# A nanobody against an archaeal resolvase N-terminal domain

The target is the N-terminal domain of an archaeal resolvase: MTTQCPRCEGPRFAVRVPSELATYTESTALDCCRHCLSVTPGDPDNVSSEPPFQSIIQRFPTGTEGVAFLVLLDKLDSLALNRREIESLVDYLETNGVDLFLTLDRLLDELEVDPYLDLGRRRDQLEQMLD

The starting binder is a nanobody (VHH): EVQLVESGGGLVEAGGSLRLSCVASGLTSIRGVMAWFRQVPGQEREFVSHITRLGLSTYYADSVKGRFTISRDNAKNAMYLQMNELKPDDTAVYYCAALKGDPVDLNDPSGYGFWGQGTQVTVSS

The site is largely helical and rich in acidic residues. In the binder's CDR2, Thr52 and Ser57 hydrogen-bond to target Asp91, while Arg53 and Leu54 rest against target Leu130. In CDR1, Arg31 forms a salt bridge with target Glu127. In CDR3, Asp102 pairs with target Arg106, and Leu106 lies against target Thr95 and Gly97.

Numbering is sequential along each chain and follows no antibody scheme. Each variant is built on, and compared with, the incumbent, the best design so far. All structures and outcomes here are computed, and none comes from an assay.

## CDR2 and the surface around target Asp91

The first variant has threonine in place of Ser57, and predicted binding worsens. Serine hydrogen-bonds to target Asp91. Threonine keeps the hydroxyl but adds a methyl group, which may crowd that bond, although the variant has no reliable pose to confirm this.

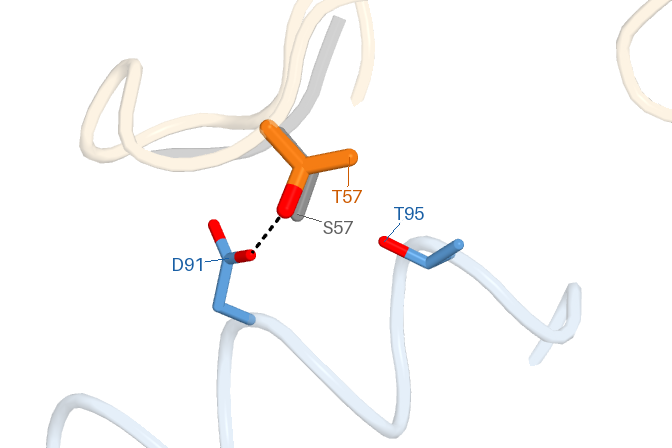
Threonine in place of Ser57 near target Asp91 and Thr95, with the old side chain gray, the new one orange and target residues blue. Here and below, any dashes link polar atoms that lie close in one sampled model; only those that persist from model to model count as bonds in the text.

With glycine in place of Arg53 and asparagine in place of Ser57, predicted binding goes down sharply. In the incumbent, Arg53 bonds through its backbone to target Glu94, touches Leu130 and forms a salt bridge with Asp131. Glycine may loosen the loop, and asparagine may fit poorly beside target Asp91. The variant's placement is uncertain, and neither substitution can be blamed alone.

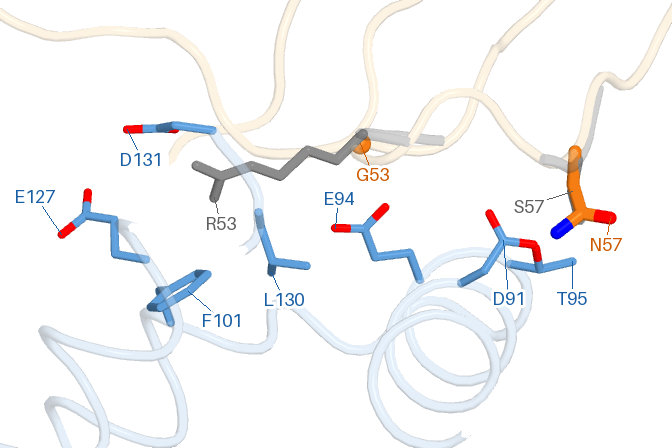
Glycine in place of Arg53 and asparagine in place of Ser57, laid onto the incumbent's pose, with target Asp91, Glu94, Leu130 and Asp131.

Putting tyrosine in place of Leu56 and proline in place of Leu106 should make binding much weaker. Binder Leu56 leans on target Asp91, and Leu106, over in CDR3, on target Thr95 and Gly97. No dependable pose emerges, so the cause could be the bulky ring, proline's constraint on the backbone, or both.

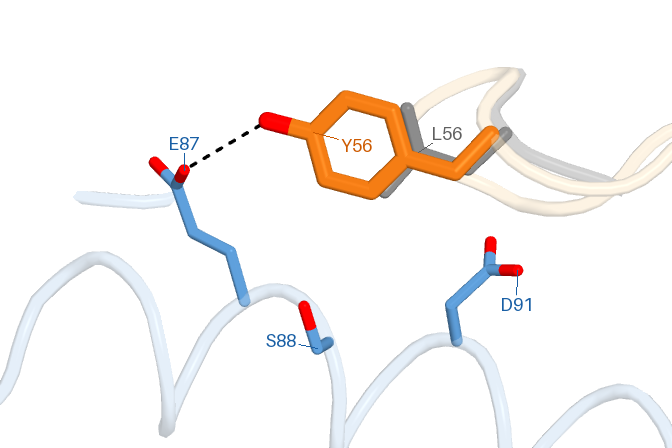
Tyrosine in place of Leu56, with target Glu87, Ser88 and Asp91.

The double substitution of alanine in place of Arg53 and tryptophan in place of Leu54 greatly reduces predicted affinity. Both original residues touch target Leu130, and Leu54 also meets target Glu87. Shrinking one while enlarging the other plausibly spoils that fit, but the new contacts cannot be assigned.

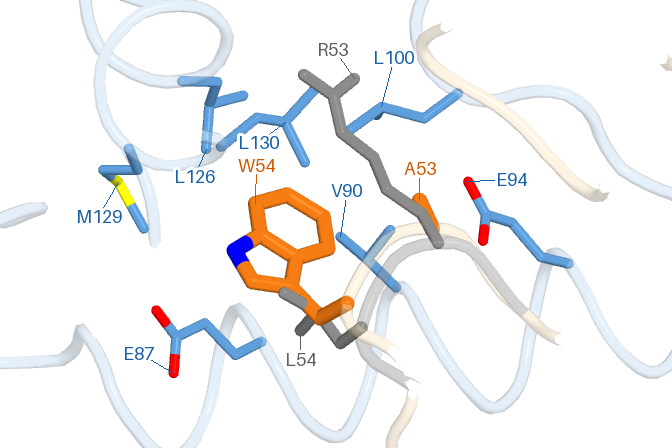
Alanine in place of Arg53 and tryptophan in place of Leu54, with target Glu87, Val90, Glu94 and Leu130.

Next comes valine in place of Ser57, and modelled binding worsens greatly. Valine is branched like threonine but has no hydroxyl to offer target Asp91. The pose is unresolved, though the larger penalty fits a lost hydrogen bond added to crowding.

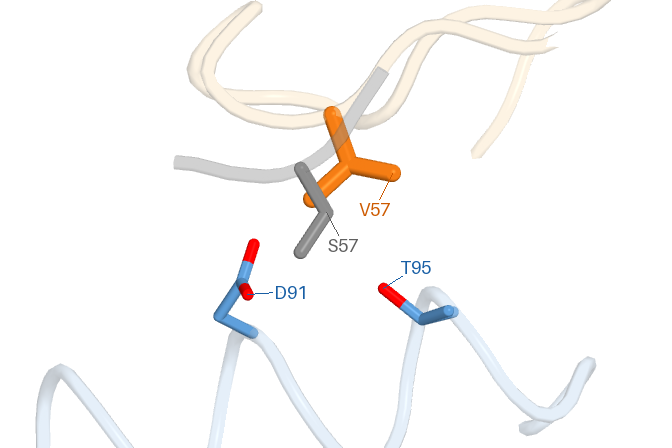
Valine in place of Ser57, with target Asp91 and Thr95.

With serine in place of Arg53, predicted binding stays about where it is. The contact with target Leu130 and the salt bridge to Asp131 disappear, but serine keeps the backbone bond to target Glu94 and adds a side-chain bond to it. Binder Asn74 also gains a hydrogen bond to the backbone of target Leu130. These gains may offset the losses, and the incumbent keeps Arg53.

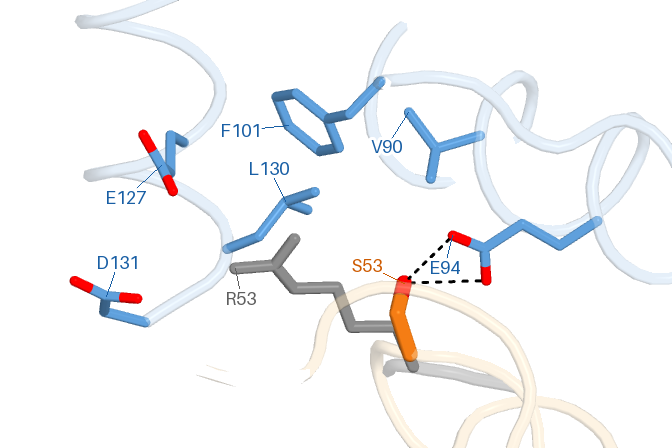
Serine in place of Arg53, with target Glu94, Leu130 and Asp131.

## CDR3 and the target loop at Gly97

Giving the binder arginine in place of Leu99 should make binding tighter. Leucine has no consistent contact with the target, whereas the longer arginine donates a hydrogen bond to the backbone of target Gly97. The backbone of binder Gly101 also gains a bond to target Asp99. These bonds may secure CDR3 against the loop, and the variant becomes the incumbent.

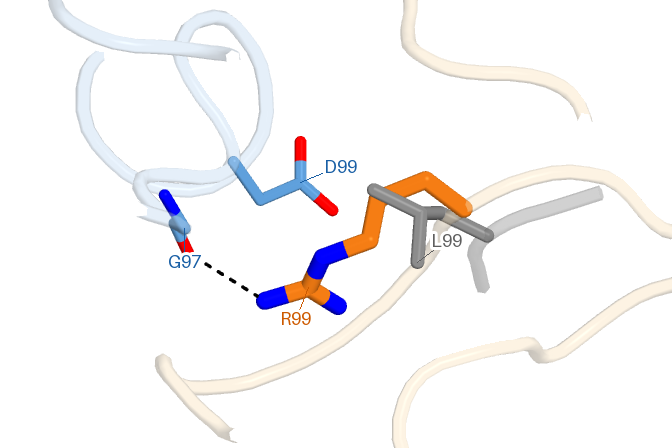
Arginine in place of Leu99, with target Gly97 and Asp99.

Phenylalanine in place of Leu106 sharply reduces predicted affinity for the target. Leucine sits against target Thr95 and Gly97, where a larger, rigid ring may not fit. This remains an inference, because the variant cannot be placed reliably.

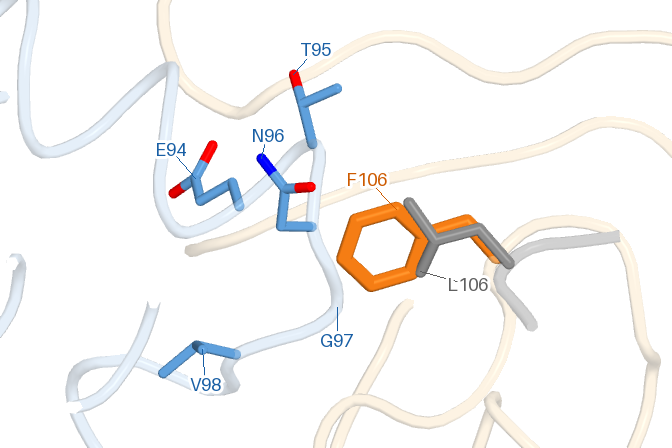
Phenylalanine in place of Leu106, laid onto the incumbent's pose, with target Thr95, Asn96 and Gly97.

## The binder loops around target Glu94 and Asp99

The substitution here is leucine in place of Gly32, and computed binding worsens greatly. This CDR1 glycine only grazes target Glu94, and the variant yields no trustworthy pose. So faint a contact does not explain the loss; the loop may need glycine's small size or backbone freedom.

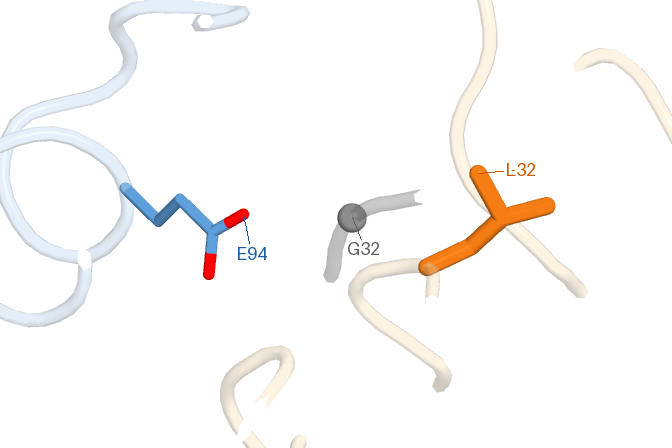
Leucine in place of Gly32, with target Glu94.

With serine in place of Thr52 and lysine in place of Arg53, predicted binding goes down steeply. Thr52 both touches and hydrogen-bonds to target Asp91. In this incumbent, Arg53 bonds to the backbones of target Glu127 and Leu130, besides its own backbone bond to Glu94. Serine lacks threonine's methyl, and lysine lacks arginine's spread of hydrogen-bond donors. Either could matter, and the variant's pose is too uncertain to say which.

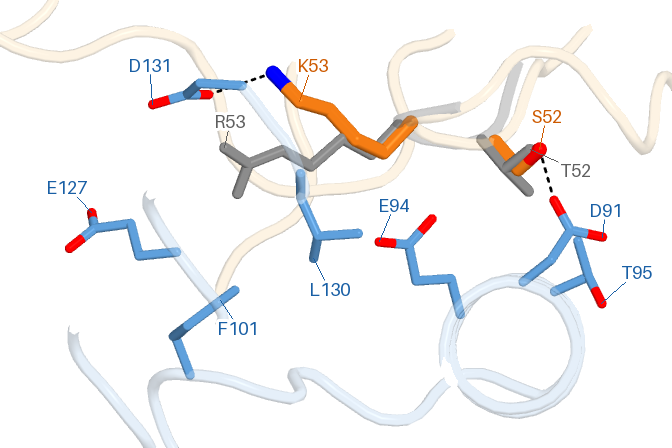
Serine in place of Thr52 and lysine in place of Arg53, with target Asp91, Glu94, Glu127 and Leu130.

Introducing arginine in place of Lys100 and valine in place of Asn107 should make binding tighter. In CDR3, Lys100 skims target Asp99, while arginine skims both target Asp99 and Leu102. Position 107 has no stable contact before or after, and binder Tyr59 loses its contact with target Thr95. The contacts do not explain the gain, and both substitutions pass into the new incumbent.

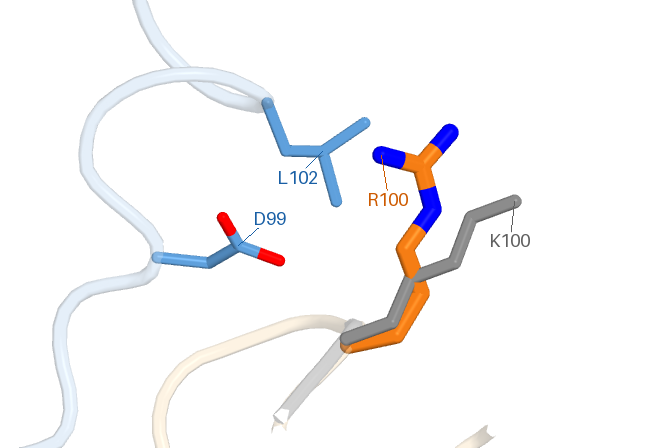
Arginine in place of Lys100, with target Asp99 and Leu102.

## From the target helix at Asp91 to the adjoining loop

Phenylalanine in place of Ser57 greatly reduces expected affinity. The ring cannot reproduce serine's hydrogen bond to target Asp91 and needs far more room. No clear pose is found, but the result agrees with threonine and valine in suggesting a tight, polar position.

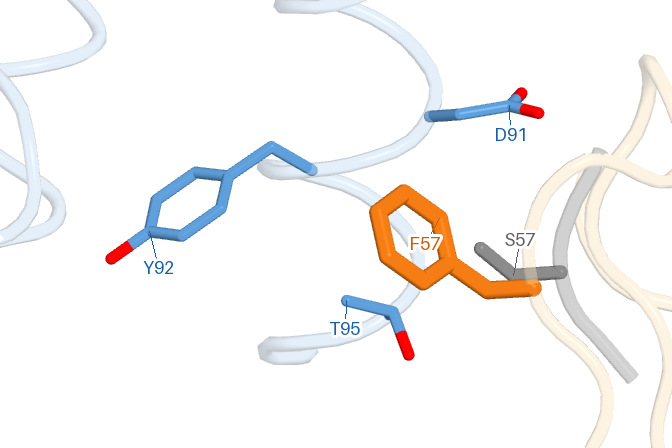
Phenylalanine in place of Ser57, with target Asp91, Tyr92 and Thr95.

This variant carries proline in place of Gly32, and modelled binding worsens markedly. Position 32 loses its faint contact with target Glu94. Binder Arg53 now leans on Glu94 but loses both its backbone bond to it and its salt bridge to target Asp131. Binder Arg31 pairs with Asp131 instead and escapes the like charge of target Arg123, while binder Ser29 bonds to target Glu127. Proline seems to rearrange the neighbouring loops at a cost these gains do not repay.

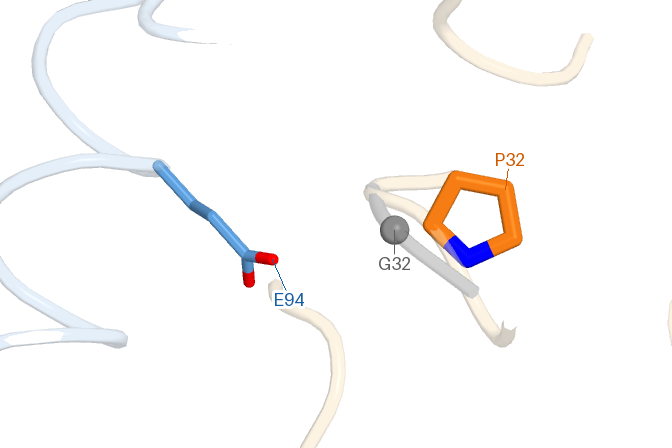
Proline in place of Gly32, with target Glu94.

With phenylalanine in place of Leu54, predicted binding falls a long way. Leucine fits against target Glu87 and Leu130, and the variant has no settled pose. An aromatic ring may be the wrong shape here, which would also fit the earlier variant containing tryptophan.

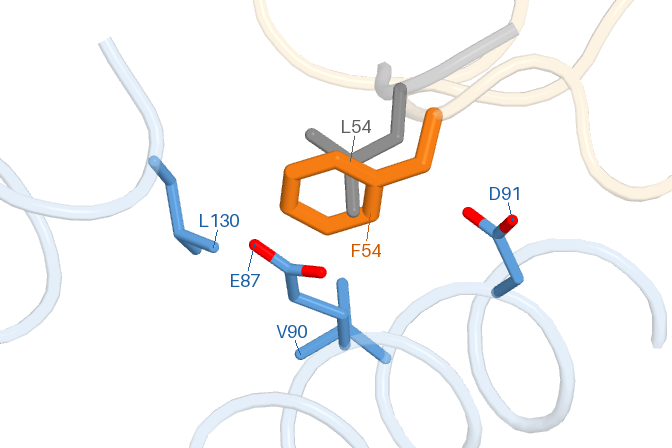
Phenylalanine in place of Leu54, with target Glu87, Val90, Asp91 and Leu130.

Restoring leucine in place of Arg99 should make binding little different. The hydrogen bond to target Gly97 goes, leucine brushes target Asp99, and binder Pro103 comes to rest on Gly97. That contact may compensate, or Arg99 may matter less once Arg100 and Val107 are present. The incumbent keeps Arg99.

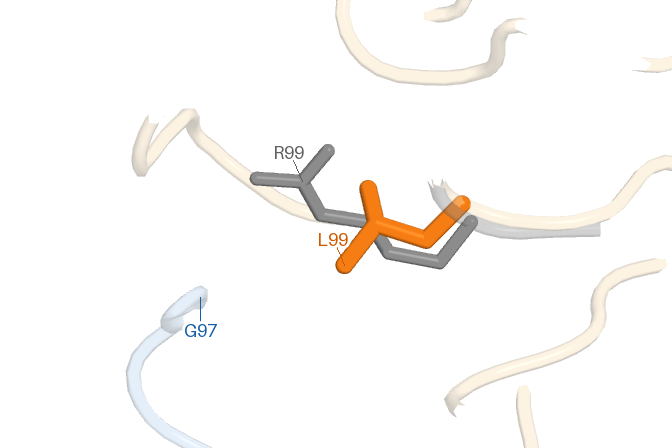
Leucine in place of Arg99, with target Gly97.

## The whole interface

The best design carries arginine in place of Leu99, arginine in place of Lys100 and valine in place of Asn107, all in CDR3. It is predicted to bind far better than the start, with moderate confidence in the modelled interface.

Its sequence is: EVQLVESGGGLVEAGGSLRLSCVASGLTSIRGVMAWFRQVPGQEREFVSHITRLGLSTYYADSVKGRFTISRDNAKNAMYLQMNELKPDDTAVYYCAARRGDPVDLVDPSGYGFWGQGTQVTVSS

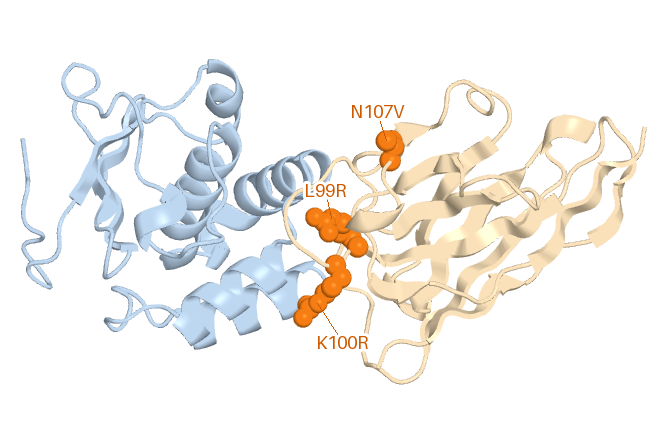
The final complex, with the target pale blue, the binder pale orange and the side chains that differ from the start as orange spheres.

The predictions favor a binder that preserves the fit of CDR2 around target Asp91, with a small, unbranched hydroxyl side chain at position 57 and leucine at 54 against target Glu87 and Leu130. Binder Thr52 and Leu56 also contact Asp91, though neither is tested alone. Position 53 accepts arginine or serine, both of which keep the backbone bond to target Glu94. Around this core, the favored design retains Gly32, Leu106 and the salt bridges from binder Arg31 to target Glu127 and from binder Asp102 to target Arg106, with Asp102 also reaching target Arg59.

The room for predicted improvement lies in CDR3, beside target Gly97 and Asp99. Binder Arg100 and Val107 help as a pair, while the benefit of Arg99 depends on the surrounding sequence. The predictions disfavor aromatic rings at binder positions 54, 57 and 106, branched side chains at 57, and leucine or proline at 32.